The target is a bacterial MmcQ-like protein: MDVDAARQYLLGKPEAIEDYPFGPDVAVMKVRGKMFATLSLSDGEGRMNLKCDPDQALALRDIFPAVIPGYHMNKKHWNTVLLDGSIPEGELSRMIDHSYALVVRSLPKAIREGMALRHGPDILTP

The starting design is a 66-residue minibinder: SEEEEFLRRYRRLSPANKAKVKAEARAWWRKHLGGDDDFSDEDDEEAVQDMLAFLFRPLSHFLAQL

Predicted starting complex, target first:
Amino acid sequence: MDVDAARQYLLGKPEAIEDYPFGPDVAVMKVRGKMFATLSLSDGEGRMNLKCDPDQALALRDIFPAVIPGYHMNKKHWNTVLLDGSIPEGELSRMIDHSYALVVRSLPKAIREGMALRHGPDILTP
Amino acid sequence: SEEEEFLRRYRRLSPANKAKVKAEARAWWRKHLGGDDDFSDEDDEEAVQDMLAFLFRPLSHFLAQL
């Protein structure tokens, strides 16, 4: 999964929007005003920041060399994922889905319940 | 770089002014990114500076006033 494919997958999440609050070099993917991912290039290589349960974040860092503590992020709750080709596409999709679901779960109850009605309850499942 | 200059200026601030920058960063992060725990005050000054490095553009004006 290259940067363009990652961007398409991220923006394919229900009600995802792209924003640039840090400046033009970093895309921030939001759902209902909350960041669930960043996407950027560093020396031509794609990078994502993704939210993750703390225990799973540590486990992923042990499994995948391309998963590192969240760069410029809270390192307990965020990983940086390098788009260097070493991580299978299915694994990257699962990491994105996990981040999205964690953020949707953190939305106010009325908002997340409304989203589940419009898009199905699977948006809440990491 | 602008990021490096921002961090150099931050490091030279008094403890009181560093606290003001961190409070402003936390408010900005909450307003624009929505995360509850994403910008923590609990920790390691190195971890705080790493997060501030994302904020050199949005906070440059605030820092310049200190």

All structures and binding changes described here are computational predictions rather than experimental observations.

## Variant 1

With S40P/F54L in the binder, predicted affinity rises. In helix 3, Leu54 still meets target Phe22 and His72 but gives up the phenylalanine's contacts with Val26 and Met73. Pro40 makes no lasting contact, though proline may stiffen its loop, and the binder's Gly34 gains a backbone hydrogen bond to target Gly33. Neither mutation can be credited alone. This variant becomes the template.

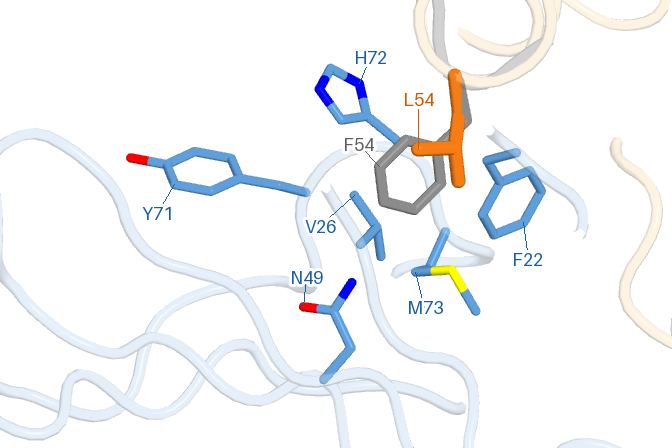
F54L beside target Phe22, Val26, His72 and Met73, with the old side chain gray, the new one orange and target residues blue. Each close-up shows one of several predicted models, with close polar atoms joined by dashes; the text goes by what most predictions agree on, which may be fewer bonds.

## Variant 2

L33V/M51A is expected to reduce affinity. Val33, in helix 2, preserves leucine's contacts with target Phe22 and Met35, and Ala51 touches target His72. The cost may lie elsewhere: the binder's Trp29 leaves target Met35, and its Gly34 loses the new hydrogen bond. Other bonds form in the loop, however, so the cause is unclear.

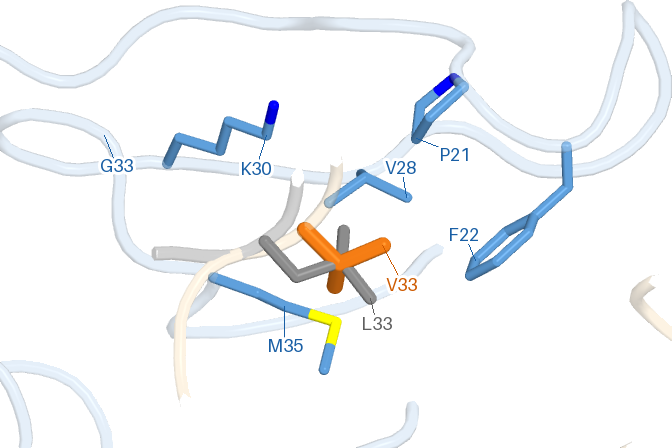
L33V near target Phe22 and Met35.

## Variant 3

Predicted affinity rises with F39L/D50S/L55M. Ser50 gives up aspartate's salt bridge to target Lys75, but this small polar residue still hydrogen-bonds to His72. Met55 takes over leucine's contact with target Phe22, and Leu39 adds a backbone hydrogen bond to Asn74. The binder's Asp37 also reaches target His77 and replaces Asp38 as the partner of Lys51. A better-seated loop may explain the gain, and all three mutations join the template.

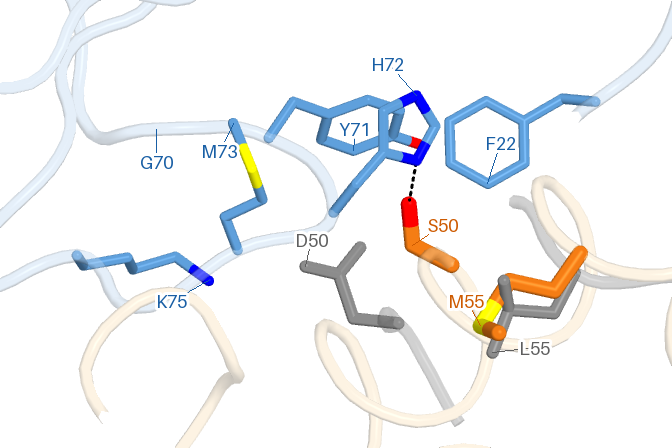
D50S and L55M with target Phe22, His72 and Lys75.

## Variant 4

D38N/L39K/R57N makes predicted affinity fall sharply. In the loop, Asn38 still touches target Trp78 but loses aspartate's hydrogen bond to it, plausibly because a carboxylate is the stronger acceptor for the indole NH. Lys39 keeps the backbone bond to target Asn74. The shorter Asn57 still bonds to the backbone of target Phe22 but no longer reaches Gly23.

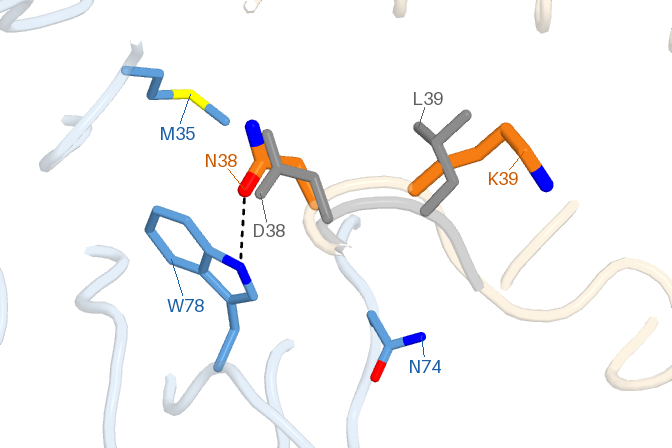
D38N and L39K beside target Met35, Asn74 and Trp78.

## Variant 5

E3P/D41P/A47G/M51A is expected to enhance affinity. Position 3, in helix 1, stays off the target, and the other three only graze it before and after. The binder's Asp37 gains a backbone bond to target Asn74 as Leu39 loses one, so the contacts explain little. Prolines may favor the bound shape at the helix start and in the loop. This becomes the new template.

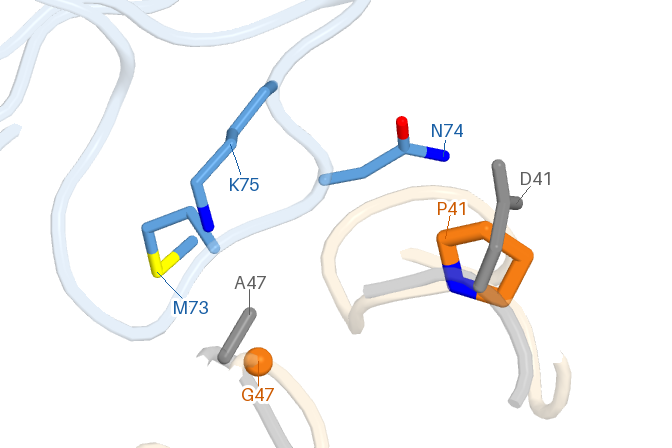
A47G and D41P near target Met73, Asn74 and Lys75.

## Variant 6

For L33K/D44K/P58M, predicted affinity falls steeply, and no reliable bound structure emerges. In the template, Leu33 nestles against target Phe22, Lys30 and Met35, while Asp44 pairs with Lys75. Lysines would put charge in a largely hydrophobic site and turn an attraction into repulsion, although without a structure this remains inference.

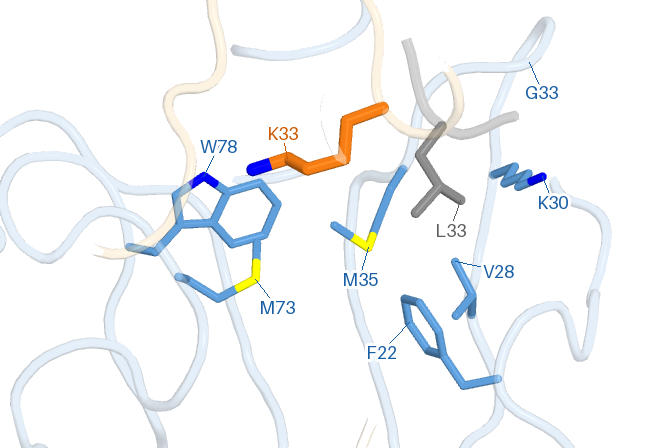
L33K with target Phe22, Lys30 and Met35.

## Variant 7

L33A/R57K is expected to reduce affinity greatly. Ala33 retains the backbone bond to target Met35, which needs no side chain, but loses all of leucine's packing. Lys57 makes neither of arginine's contacts with target Phe22 and Gly23. The binder's unchanged Asp38 also loses its bond to target Trp78, so the damage extends beyond the mutated sites.

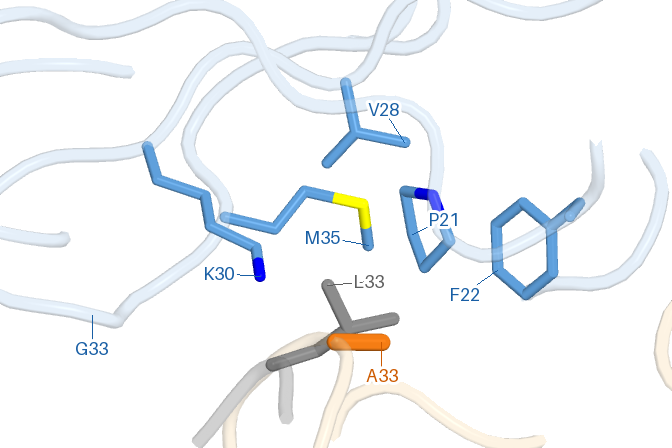
L33A facing target Phe22, Lys30 and Met35.

## Variant 8

A large fall in predicted affinity follows L33I/D38T/D44L/S50N. Ile33 remains against target Phe22 and Met35, and Asn50 trades one His72 bond for contacts with target Tyr71. The likelier costs are in the loop, where Thr38 loses the hydrogen bond to target Trp78 and uncharged Leu44 cannot pair with Lys75.

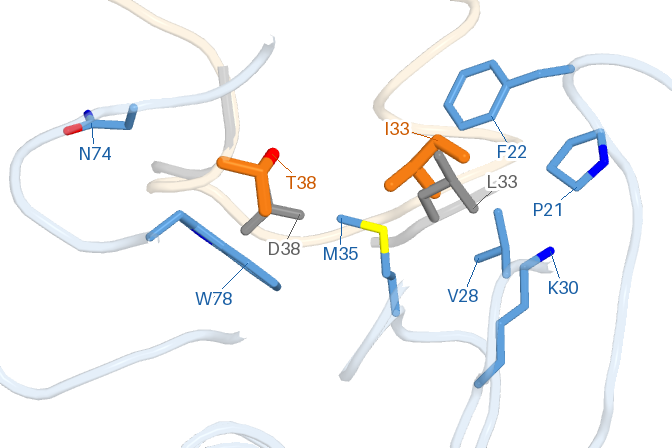
L33I and D38T with target Phe22, Met35, Asn74 and Trp78.

## Variant 9

With W28S/M55Y/P58K, predicted affinity falls markedly. The broad ring of Trp28 covers target Pro21 and Phe22, and serine reaches neither. Tyr55 maintains contact with Phe22, while Lys58 engages nothing. The binder's Leu33 also loses target Phe22 and its backbone bond to Met35, suggesting that helix 2 shifts without the tryptophan.

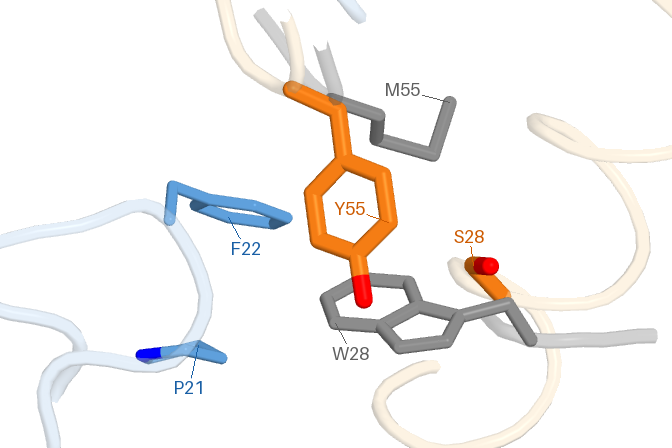
M55Y and W28S around target Pro21 and Phe22.

## Variant 10

H32Q/L54K is expected to reduce affinity. Gln32 preserves the bond to target Lys30, which uses the binder's backbone. Lys54 still touches target His72 but leaves Phe22, and the binder's Arg57 slips off target Gly23. A charged side chain probably suits this aromatic surface less well than leucine does.

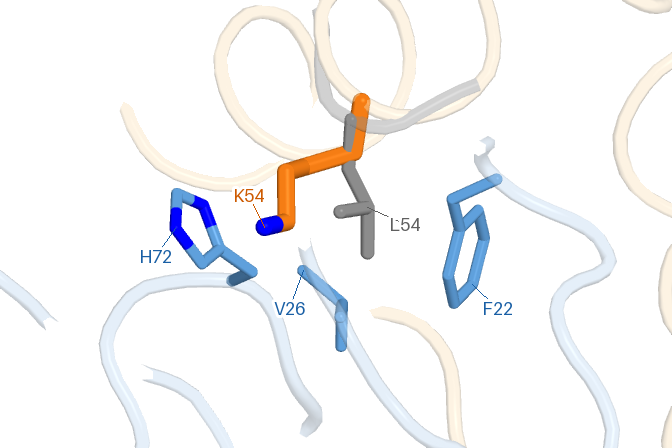
L54K near target Phe22, Val26 and His72.

## Variant 11

Predicted affinity falls a long way with D37S/D38W/L54V/M55S. Ser37 loses the backbone bond to target Asn74. Trp38 adds contact with target Met35 but forfeits the hydrogen bond to Trp78, and the binder's Trp29 loses Phe22, Met35 and Met73, perhaps displaced by the new ring. Ser55 still touches target Phe22, whereas the shorter Val54 does not.

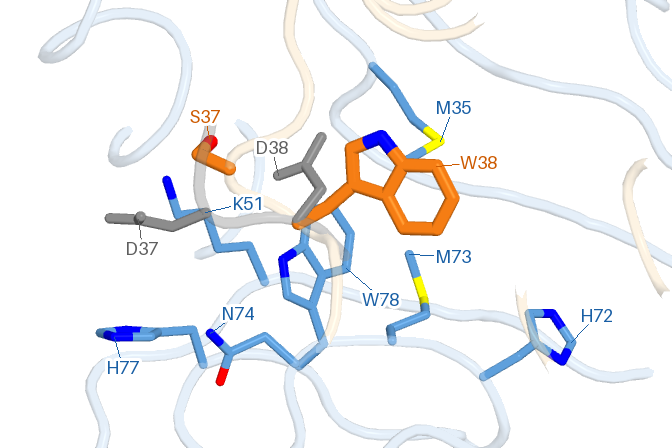
D38W and D37S with target Met35, Met73, Asn74 and Trp78.

## Variant 12

D38L/P58F should greatly reduce affinity, according to the prediction. Leucine resembles aspartate in shape and touches target Met35 and Trp78, but its side chain cannot accept a hydrogen bond. Phe58 finds no partner, while the binder's Trp29 and Arg57 lose target Met35 and Gly23, respectively. Hydrophobic contact at position 38 seems a poor substitute for the polar bond.

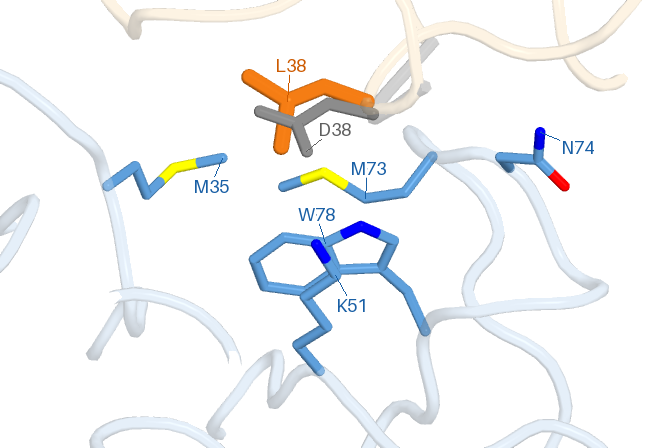
D38L beside target Met35, Met73 and Trp78.

## Variant 13

G34I/D37W/P40V/P41I brings a steep fall in predicted affinity, and the complex cannot be modelled with confidence. In the template, Asp37 bonds through its backbone to target Asn74, and Pro40 rests against His72 and Met73. Glycine permits unusual backbone angles and proline restricts them, so replacing these residues together may disrupt the loop's shape.

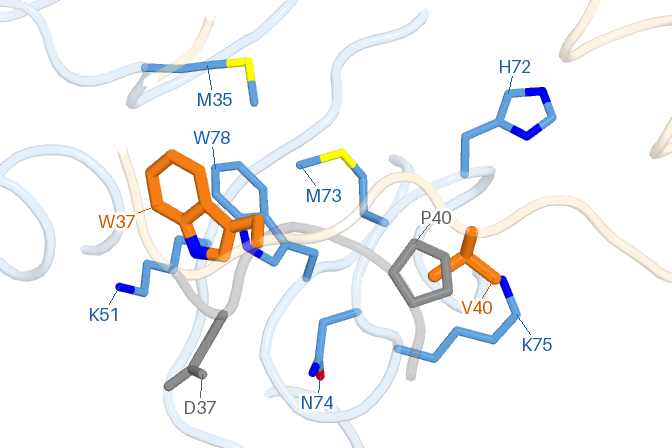
P40V and D37W near target His72, Met73 and Asn74.

## Variant 14

Predicted affinity falls with H32Y/D38Q. Tyr32 keeps the backbone bond to target Lys30. The longer, neutral Gln38 stays against target Trp78 but loses the hydrogen bond to it and the contact with Met73, and the binder's Asp37 releases target Asn74. Polarity alone appears insufficient at position 38.

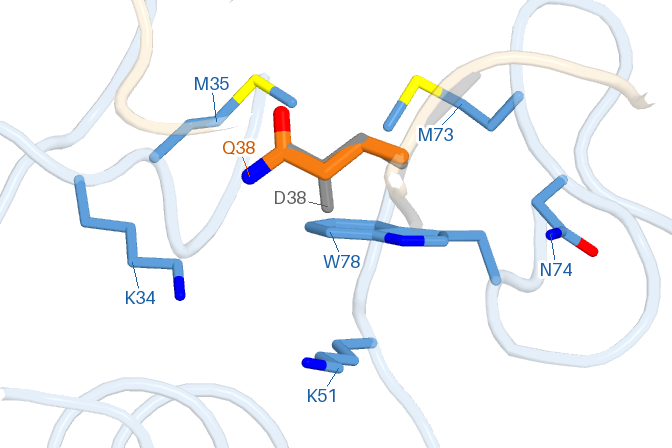
D38Q with target Met73, Asn74 and Trp78.

## Variant 15

L33M/D37L/D44E/P58L is expected to reduce affinity. Met33 lies against target Pro21, Phe22 and Val28, abandoning Lys30 and Met35, backbone bond included. Glu44 keeps its charge yet misses target Lys75, suggesting that side-chain length matters. Leu37 retains the backbone bond to target Asn74, and Leu58 gains contact with Phe22, apparently too little to compensate.

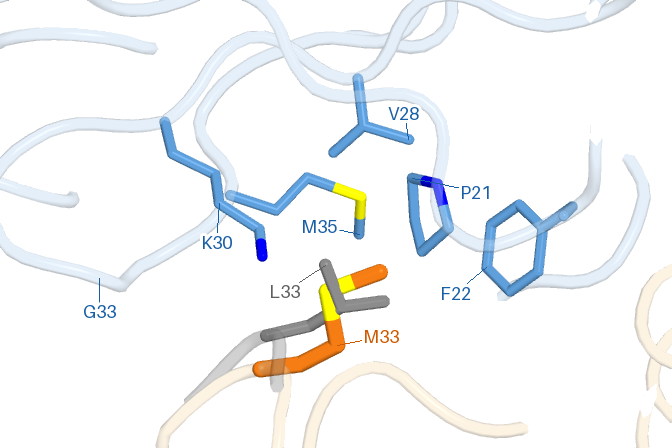
L33M among target Pro21, Phe22, Val28 and Met35.

## Variant 16

With A19K/L33V/S50D/H61S, predicted affinity holds about level. Positions 19 and 61 stay clear of the target. Val33 trades target Lys30 for Pro21 while keeping Phe22 and Met35. Asp50 restores its fuller bonding to target His72 and its salt bridge to Lys75, but the binder's Asp44 loses that same lysine, so gains and losses may cancel. The template is unchanged.

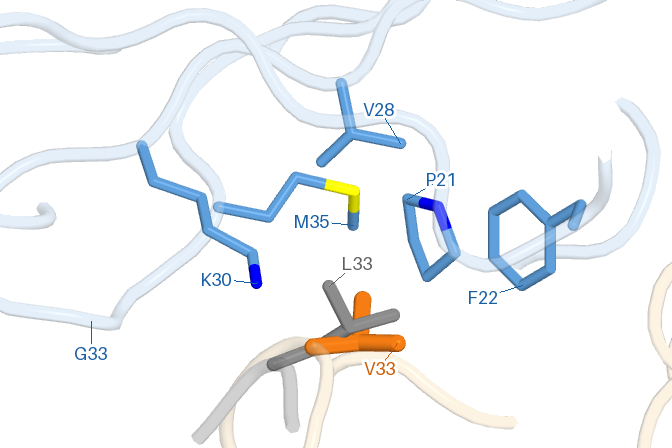
L33V beside target Pro21, Phe22, Lys30 and Met35.

## Variant 17

W29S/G34E/D38V is expected to reduce affinity severely. Trp29 spans target Phe22, Met35 and Met73, and serine leaves that hydrophobic patch untouched. Val38 meets both methionines but loses target Trp78. Glu34 gains contact with target Lys34 without forming a salt bridge. Both the missing ring and the missing aspartate probably contribute.

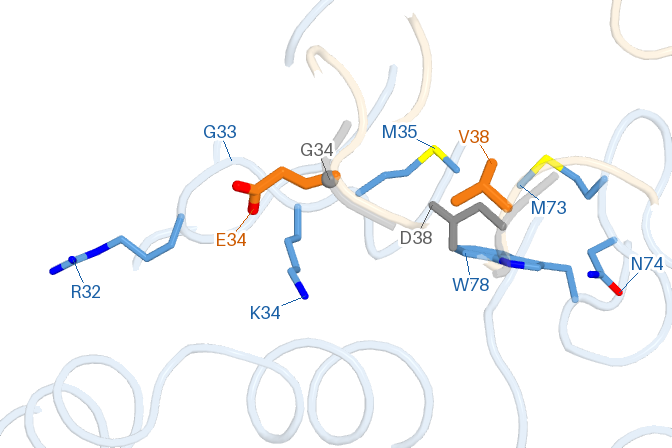
D38V and G34E with target Lys34, Met35, Met73 and Trp78.

## Variant 18

Under W28F/L33G, predicted affinity falls. Phe28 preserves tryptophan's contacts with target Pro21 and Phe22. Gly33 keeps only the backbone bond to target Met35, making lost packing the likelier cause. The binder's Asp38 gains a salt bridge to target Lys51, which may soften the loss.

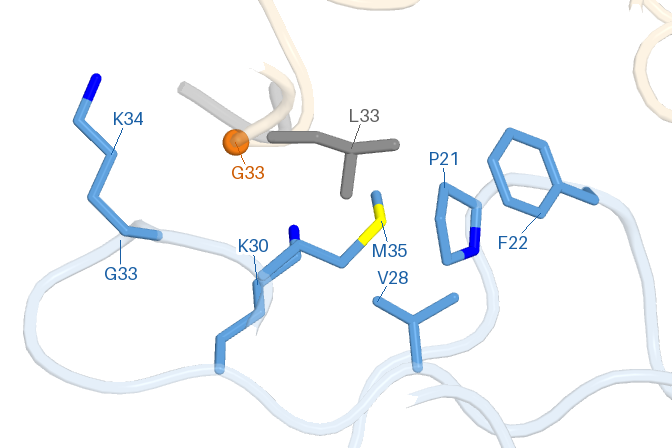
L33G near target Phe22, Lys30 and Met35.

## What the target asks of a binder

The best design overall is variant 5, which carries the mutations of variants 1, 3 and 5 and has a much higher predicted affinity than the start: SEPEEFLRRYRRLSPANKAKVKAEARAWWRKHLGGDDDLPPEDDEEGVQSALALMFRPLSHFLAQL

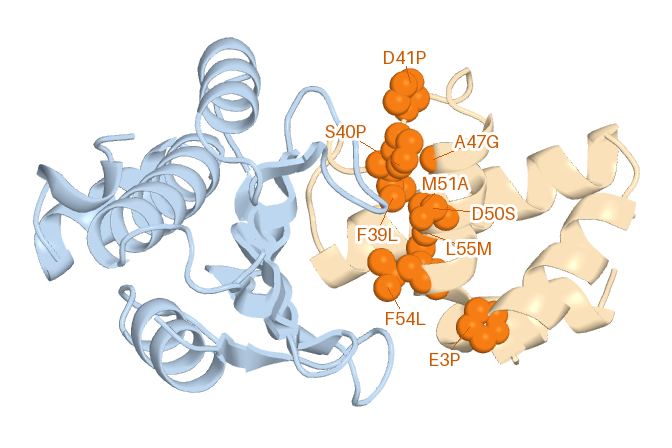
The final complex, with the target pale blue, the binder pale orange and side chains that differ from the start as orange spheres.

Because every variant combines mutations, these preferences are inferred from patterns. The predictions favor hydrophobic side chains around target Pro21, Phe22, Met35 and Met73: aromatic rings at binder positions 28 and 29, leucine at 33 (valine can be tolerated), leucine at 54 and methionine at 55.

Among the binder's polar residues, they favor Asp38, since every replacement loses the hydrogen bond to target Trp78 and accompanies lower predicted affinity. They also favor serine or aspartate at 50 for target His72, an aspartate at 44 or 50 for Lys75, and Arg57 beside Phe22 and Gly23. Backbone bonds from binder positions 32, 33, 37 and 38 to target Lys30, Met35 and Asn74 complete the interface, and Gly34, Pro40 and Pro41 may help shape the loop.

The changes to avoid, on these predictions, are shrinking either tryptophan to serine, cutting Leu33 to alanine or glycine, placing lysine at 33, 44 or 54, and rebuilding the loop with bulky hydrophobic residues.